# Binder edits against a DUF2853 family protein

The target is a DUF2853 family protein with the sequence: MSKFDEKVTEMLGVMKEKNIACNQALFTKVVKGLGPSIYNADSAFVSTSDKSEVERVKQNFLIKKLGLSEADDLDGAIKEVAEKMGKSNPRKYRAIFYYLLAEHFGKLSVYE

The starting minibinder has the sequence: GLEDLSRRDLEDALRAFEEMERKGEFNERDKEAVERLVEGLENEDPELAIIADYFVEFGLEAVDEEYRPDAYRLIRDVINFLEREIANR

Folding the sequences together gives this model.
């Protein structure tokens, strides 16, 4: 089993533990698209309490990649997904966070 | 381990990553050279080994455009590592 497959399996295990269903093929594409940074602890996780990181998620992912705008409730979605992954969870995988945001806005088709 | 890699093995891997930086892909000889690097690094620098292995398996084209600057930074990290190892031989 490749290291990539192991990492995806680890993330799927986290989602299963938290009772989060996902389309595994689309989730795998989310993970792959993040690149080799998925293996780097500093970049594999999202700190939702860090305002500059939240702003980067809004601008680079929600607006640029998903095609959303400030007219969409971006902050509300981020809060809802962060709560789903655990309010006190210091290890929110970026791939899971992005997958759930795309699902929230009905934009998983970007990964098809 | 790392001591099992010859100077030539390191130079071949360096050439491969220079091509990845320039063209975004490995040819088959490049993949073989990087696979030897990954095998030699696994116990010495497992994080760098896993990063290199991503490029063998998928290439730069698999990385979404928004994250390509980070991928290039990691390619440069591998190149810098190899240059240091070759210089120490």
């Amino acid at each position: 089993m490749s290291k990539f497959d192991e990492k995806v399996t680890e993330m799927l295990g986290v989602m299963k533990e938290k009772n989060i269903a996902c389309n595994q093929a689309l989730f795998t594409k989310v993970v792959k698209g993040l690149g080799p940074s998925i293996y780097n602890a500093d970049s594999a996780f999202v700190s939702t309490s860090d305002k500059s990181e939240v702003e980067r998620v809004k601008q680079n992912f929600l607006i640029k990649k998903l095609g959303l705008s400030e007219a969409d409730d971006l902050d509300g979605a981020i809060k809802e997904v962060a709560e789903k992954m655990g309010k006190s969870n210091p290890r929110k995988y970026r791939a899971i966070f992005y997958y759930l945001l795309a699902e929230h806005f009905g934009k998983l088709s970007v990964y098809e | 381990g790392l001591e099992d890699l010859s100077r030539r093995d390191l130079e071949d891997a360096l050439r491969a990553f220079e091509e990845m930086e320039r063209k975004g892909e490995f040819n088959e000889r490049d993949k073989e050279a990087v696979e030897r690097l990954v095998e030699g690094l696994e116990n010495e620098d497992p994080e760098l080994a896993i990063i290199a292995d991503y490029f063998v398996e998928f290439g730069l084209e698999a990385v979404d455009e928004e994250y390509r600057p980070d991928a290039y930074r990691l390619i440069r990290d591998v190149i810098n590592f190899l240059e240091r190892e070759i210089a120490n031989r």

Nothing here is measured: all structures and all effects on binding are computed predictions.

## Step 1: Y54->I

Binder Y54, in helix 3, hydrogen-bonds to the backbone of target K32 and lies against G35, P36 and Y39. With isoleucine in its place, predicted binding is weaker, and the starting design remains the incumbent.

I54 keeps target P36 and Y39 but loses G35 and the hydrogen bond, while other contacts shift. The shorter side chain probably supplies tyrosine's hydrophobic character without its reach or polar tip.

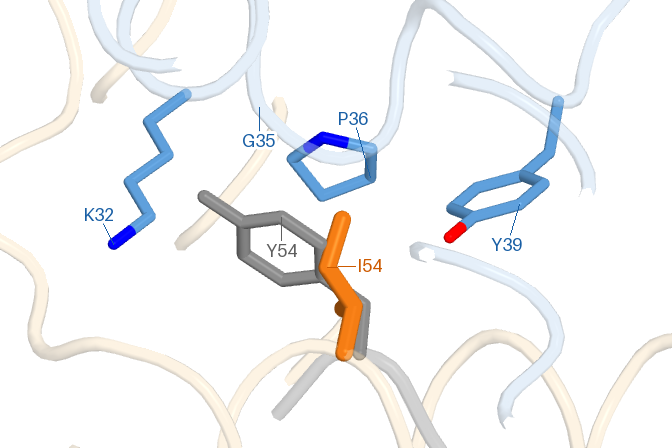
Y54->I is shown with the old side chain in gray, the new one in orange, and target K32, G35, P36 and Y39 in blue. Here and below, any dashes link polar atoms that lie close in one sampled model; the description keeps to bonds found in a majority of the models.

## Step 2: Y54->R

Arginine replaces the same tyrosine, which spans the target from K32 to Y39. The edit is predicted to diminish binding greatly and is dropped.

The binder can no longer be placed reliably, so there are no new contacts to interpret. A flexible cation plausibly makes a poor partner for the target's proline and tyrosine rings.

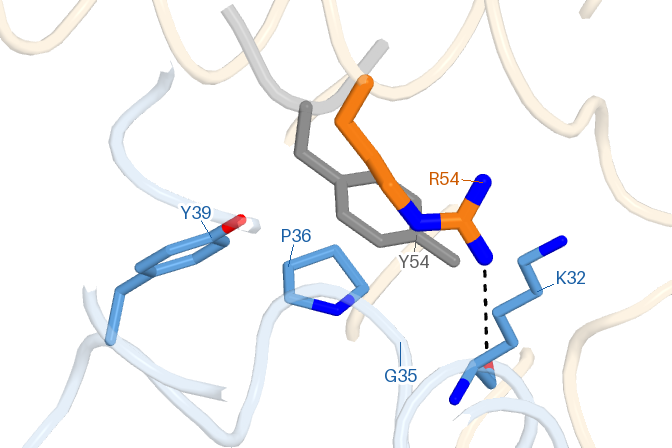
Y54->R is shown with target K32, G35, P36 and Y39.

## Step 3: Y54->V

Valine takes the place of the binder ring that covers target G35, P36 and Y39 and bonds to K32. This is expected to hurt, and the incumbent stands.

Like isoleucine, V54 reaches only P36 and Y39. Binder F58 picks up target G35, but that apparently does not make up for the missing ring and hydrogen bond.

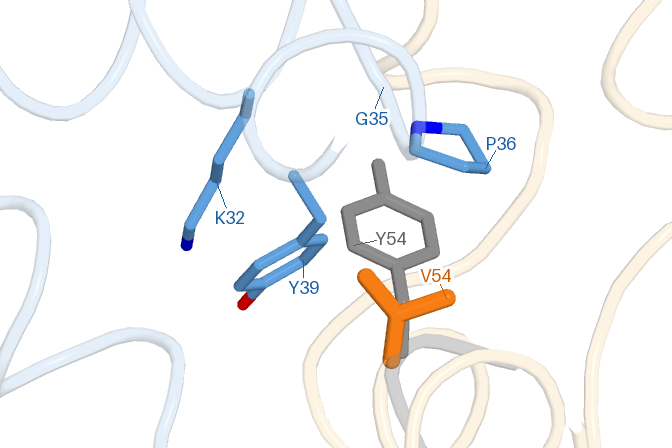
Target K32, G35, P36 and Y39 accompany Y54->V.

## Step 4: Y54->N

Binder Y54, the hydrogen-bond partner of the target K32 backbone, becomes asparagine. Predicted binding is weaker, so tyrosine stays.

N54 touches target P36 and Y39 but does not bond to K32, and a new backbone hydrogen bond from binder A62 to target G33 comes with losses along helix 4. Taken together, the substitutions suggest that this position needs a broad ring and a well-placed donor in the same side chain.

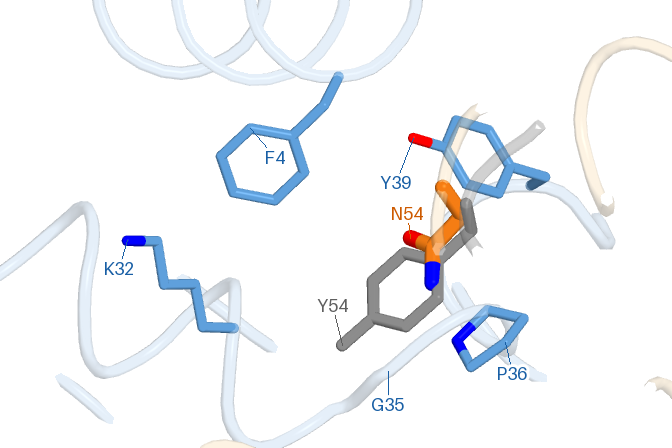
Y54->N appears beside target F4, K32, G35, P36 and Y39.

## Step 5: F58->H

Histidine replaces binder F58, which extends from helix 3 to target F4 and K32. The edit is predicted to diminish binding and is not kept.

H58 meets the same partners. Nearby, binder E57 gains a hydrogen bond to target S2 but approaches the like-charged D5, and helix 4 loses contacts. The smaller, more polar ring is probably a poorer match for a phenyl group and the hydrocarbon stem of a lysine.

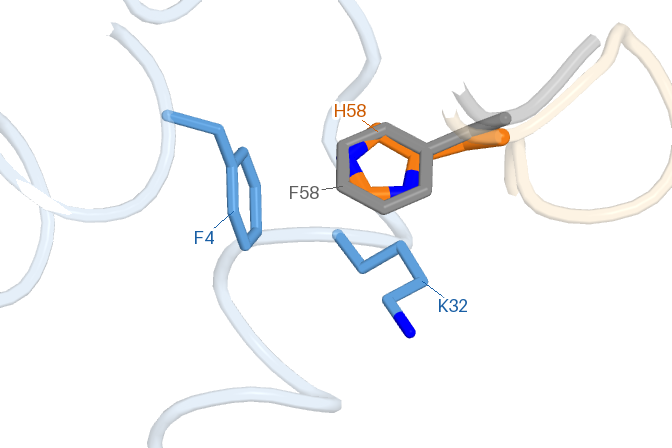
F58->H is drawn with target F4 and K32.

## Step 6: A71->I

Binder A71, in helix 4, sets its methyl group against target P36. Enlarging it to isoleucine makes predicted binding much weaker, and alanine is retained.

I71 still touches P36, while binder Y67 trades its packing against target Y98 for a hydrogen bond. These contacts do not explain so large a loss, though the space may be too tight for a branched side chain.

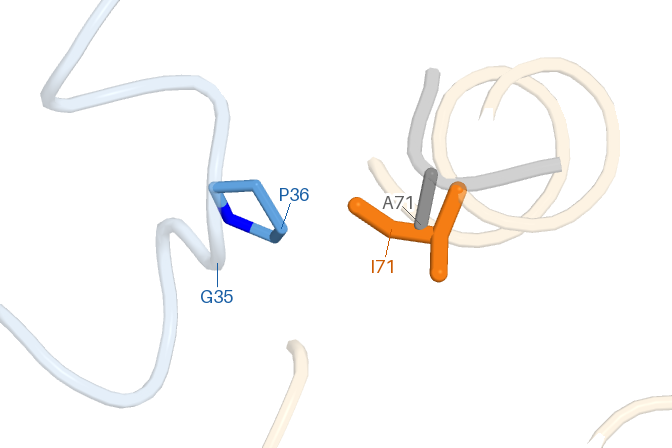
A71->I is shown next to target G35 and P36.

## Step 7: D64->A

Binder D64 sits in the loop between helices 3 and 4, where it rests against target G33, bonds to it backbone to backbone, and forms a salt bridge with target K65. Alanine here is expected to hurt badly and is set aside.

A64 preserves the G33 interactions but not the salt bridge, and binder A71 leaves target P36. The backbone bond survives because it needs no particular side chain, which points to the carboxylate as the important loss.

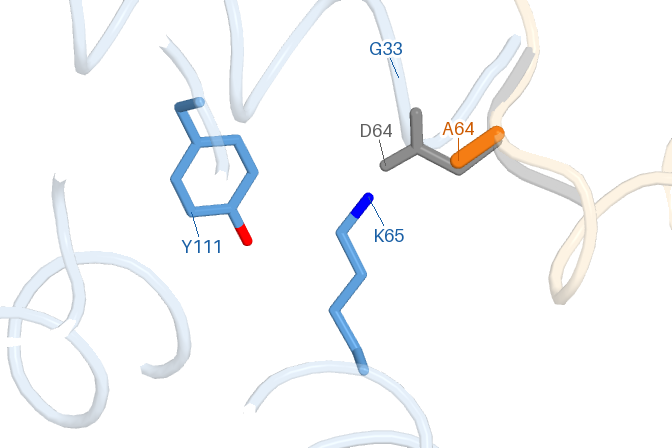
D64->A appears with target G33, K65 and Y111.

## Step 8: D64->N

The binder aspartate that pairs with target K65 becomes asparagine, similar in shape but neutral. Predicted binding is weaker, leaving the incumbent unchanged.

N64 holds target G33 without the salt bridge. Binder A71 again leaves target P36, and binder Y67 gains a hydrogen bond to target Y98. The penalty is milder than for alanine, suggesting that shape and polarity count for something but cannot replace the charge.

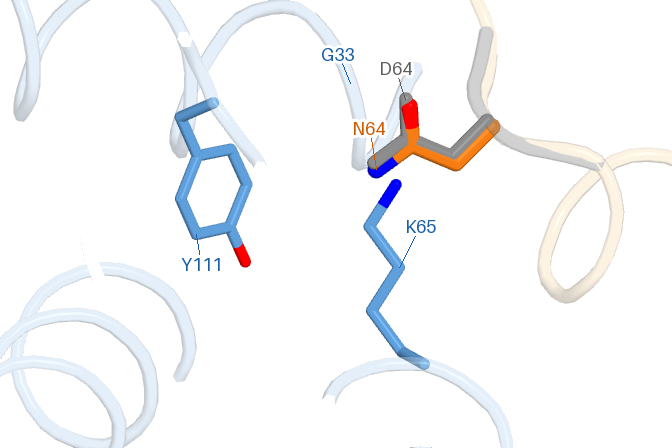
Target G33, K65 and Y111 are drawn around D64->N.

## Step 9: D64->K

Lysine reverses the charge of binder D64, the salt-bridge partner of target K65. The edit is predicted to diminish binding sharply and is discarded.

No dependable arrangement of the complex emerges. A likely cause is that an attraction to K65 has become a repulsion.

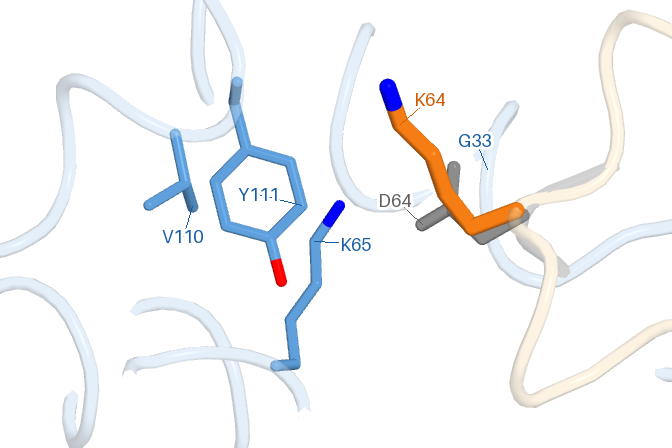
D64->K is shown with target G33, K65, V110 and Y111.

## Step 10: A71->L

Leucine replaces binder A71 at its contact with target P36. Predicted binding is far weaker, so alanine stays.

L71 still meets P36, but binder A62, E66 and Y67 lose target K32, K65 and Y98, respectively. Leucine is comfortable in helices, so the problem it shares with isoleucine is probably bulk, which could push neighboring parts of the binder out of position.

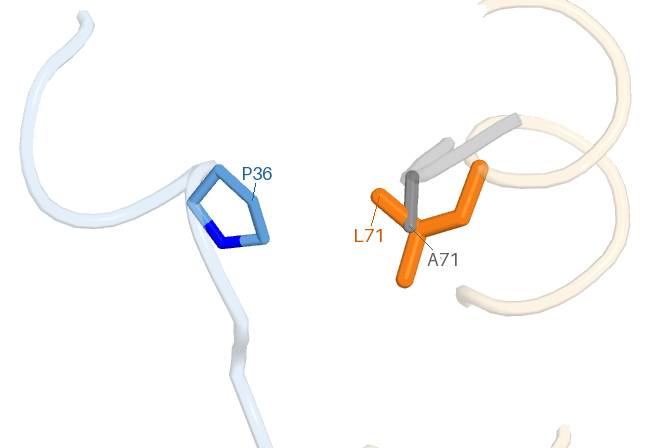
A71->L is drawn beside target P36.

## Step 11: E66->K

Binder E66, near the start of helix 4, lies against target K65. Changing it to lysine is expected to hurt severely, and the edit is not carried forward.

The binder's modelled position becomes uncertain. As at binder position 64, a positive charge near target K65 is the likely difficulty.

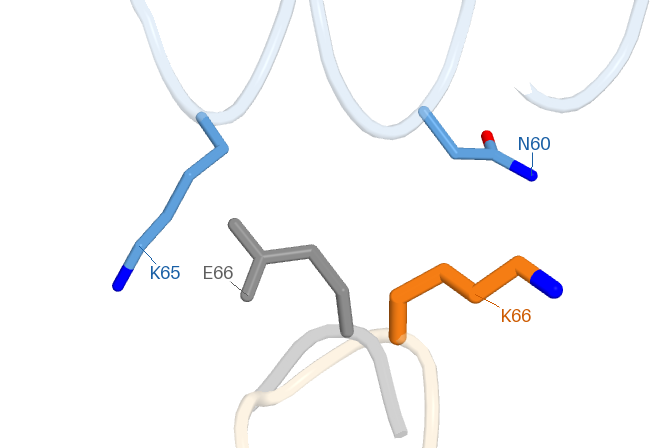
E66->K appears with target N60 and K65.

## Step 12: F55->T

Threonine replaces binder F55, a helix 3 ring that leans on target P36. Predicted binding is much weaker, and the incumbent keeps phenylalanine.

T55 makes no lasting contact with the target, although other binder residues gain some. Aromatic faces sit well against proline rings, and threonine is probably too short to offer anything comparable.

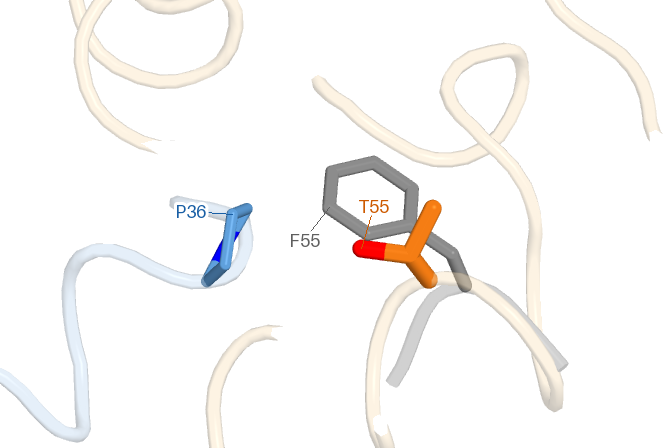
F55->T is shown with target P36.

## Step 13: E66->N

Binder E66, the acidic neighbor of target K65, becomes asparagine. This is predicted to diminish binding, so glutamate is retained.

N66 leaves K65 and hydrogen-bonds to the backbone of target N60, while binder A71 loses target P36. The order at this position, negative ahead of neutral ahead of positive, fits an electrostatic preference set by K65.

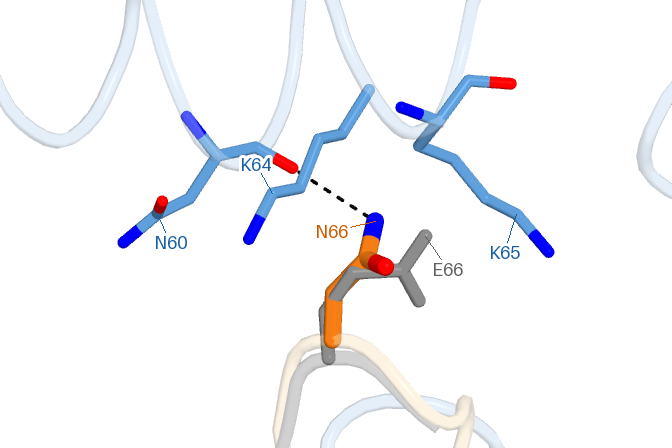
Target N60, K64 and K65 accompany E66->N.

## Step 14: E57->F

Binder E57, in helix 3, only grazes target S2 and F4. Phenylalanine in its place is expected to hurt and is not adopted.

F57 settles against S2 without engaging the F4 ring. Binder Y54 and Y67 gain contacts, while binder E66 loses target K65. The contacts give no clear explanation, but a large nonpolar group may gain little beside a polar serine.

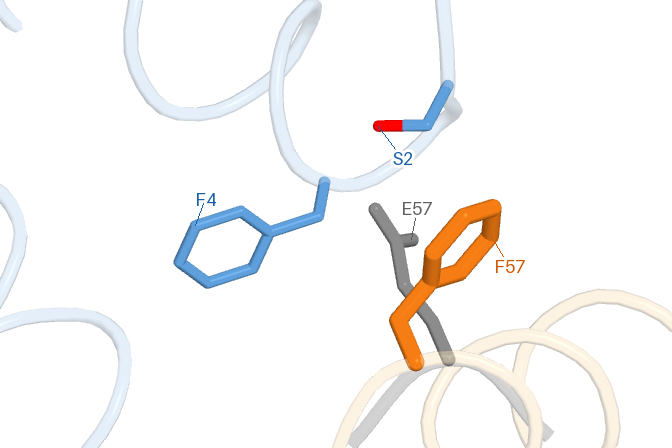
E57->F is drawn with target S2 and F4.

## Step 15: F55->D

Aspartate replaces the binder F55 ring that covers target P36. Predicted binding is far weaker, and the starting design is still the incumbent.

D55 hardly reaches P36, and among other shifts binder A62 and E66 lose target K32 and K65. As with threonine, losing the ring is the probable cause, perhaps compounded by placing a charge beside a nonpolar surface.

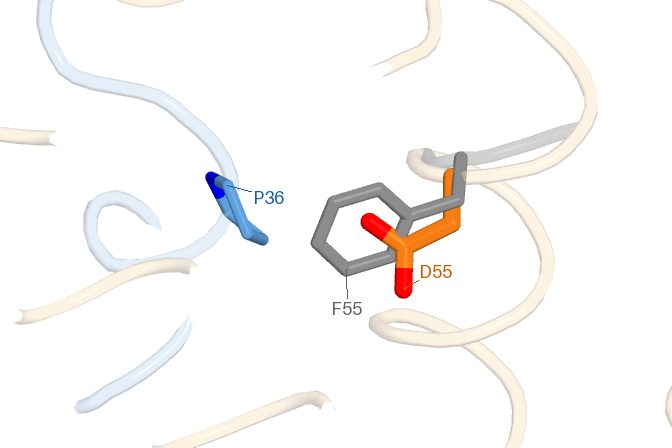
F55->D appears next to target P36.

## Step 16: Y67->H

Histidine replaces binder Y67, which reaches from helix 4 to target L34 and Y98. The edit is predicted to boost binding, and this variant becomes the incumbent.

H67 touches the same residues, so the contacts alone do not explain the gain. A smaller ring may simply fit more easily beside L34 and Y98.

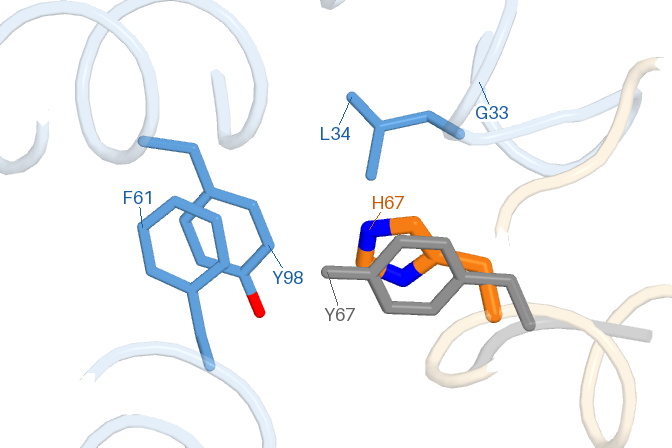
Y67->H is shown with target G33, L34, F61 and Y98.

## Step 17: D64->W

With H67 in place, tryptophan replaces binder D64, the loop residue that engages target G33 and K65. Predicted binding is much weaker than the incumbent's, so aspartate stays.

W64 keeps the backbone bond and spreads across target G33, K65 and Y111. However, neither it nor binder E66 now forms a salt bridge with K65. Binder E47 also loses a hydrogen bond to target N40, and binder I51 leaves target P36. Extra surface seems a poor substitute for charge pairing here.

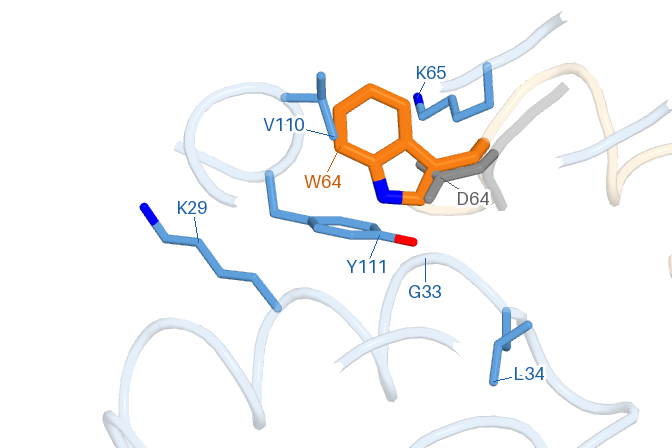
D64->W is drawn among target K29, G33, L34, K65, V110 and Y111.

## Step 18: I50->G

Binder I50, in helix 3, rests against target K3 and Y39, and glycine removes its side chain entirely. This is expected to help, and the new incumbent carries both G50 and H67.

G50 makes only faint contact with those residues. Target K3 instead forms a salt bridge with binder E42 from helix 2 and meets binder D53, while binder E47 loses its hydrogen bond to target N40. Removing the isoleucine may let K3 reach acidic partners, outweighing the usual cost of glycine in a helix.

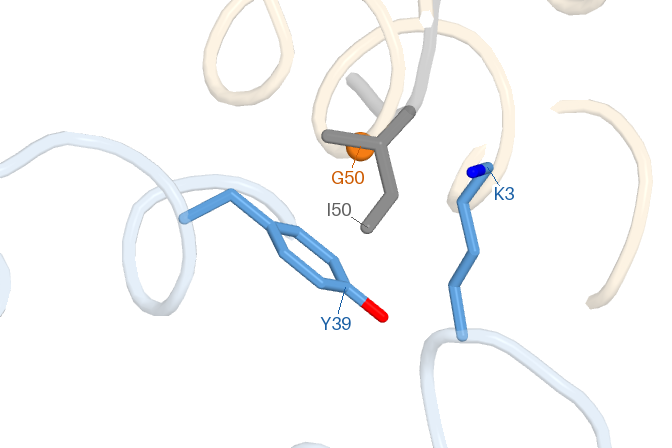
I50->G appears with target K3 and Y39.

## Step 19: V63->D

Binder V63, in the loop before helix 4, lies over target G35. Aspartate here is predicted to diminish binding greatly, and the incumbent keeps valine.

D63 merely brushes target K32, G33 and G35. Binder I51 and H67 lose target P36 and Y98, respectively, and the salt bridge from binder E66 to target K65 disappears. A carboxylate probably pays heavily to shed water against this stretch of backbone, where valine sits easily.

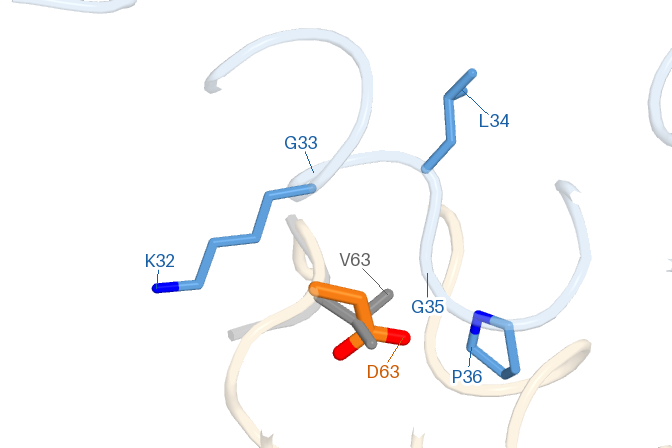
V63->D is shown with target K32, G33, L34, G35 and P36.

## The design with I50->G/Y67->H

The best design in the series carries I50->G/Y67->H, and its predicted binding is much stronger than that of the starting design, with a confidently modelled interface.

Its sequence is: GLEDLSRRDLEDALRAFEEMERKGEFNERDKEAVERLVEGLENEDPELAGIADYFVEFGLEAVDEEHRPDAYRLIRDVINFLEREIANR

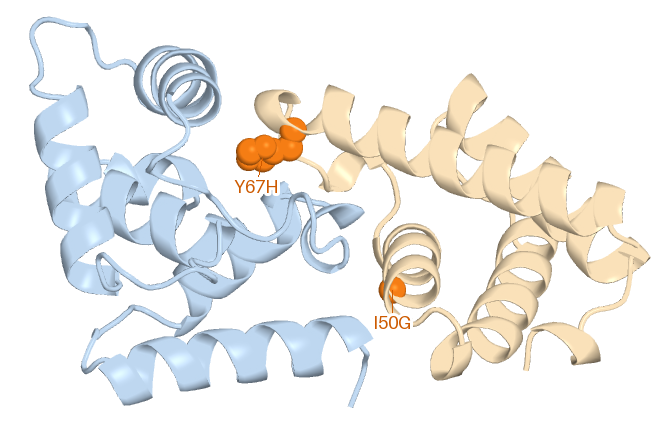
The whole complex shows the target in pale blue and the binder in pale orange, with I50->G/Y67->H marked by orange spheres.

## What the target wants from a binder

The predictions favor a close, mostly nonpolar fit around the target segment from K32 to Y39, centered on P36. On the binder, that means tyrosine at 54 for its ring and its hydrogen bond to the target backbone, phenylalanines at 55 and 58, a nonpolar valine at 63 and a small alanine at 71.

Around this core, they favor acidic partners for the target's lysines: binder D64 and E66 for K65, and binder E42 and D53 for K3. Glycine is preferred to isoleucine at binder position 50, apparently because it leaves room for the K3 pairing, and histidine is preferred to tyrosine at 67, beside target L34 and Y98.

The binder edits they disfavor are those that remove or shrink the rings at 54, 55 and 58, add bulk at 71, put phenylalanine at 57, or neutralize or reverse the charges at 64 and 66. Negative charge also has to be placed precisely: aspartate is favored at 64, where it meets a target lysine, and strongly disfavored next door at 63, where it faces the target's backbone.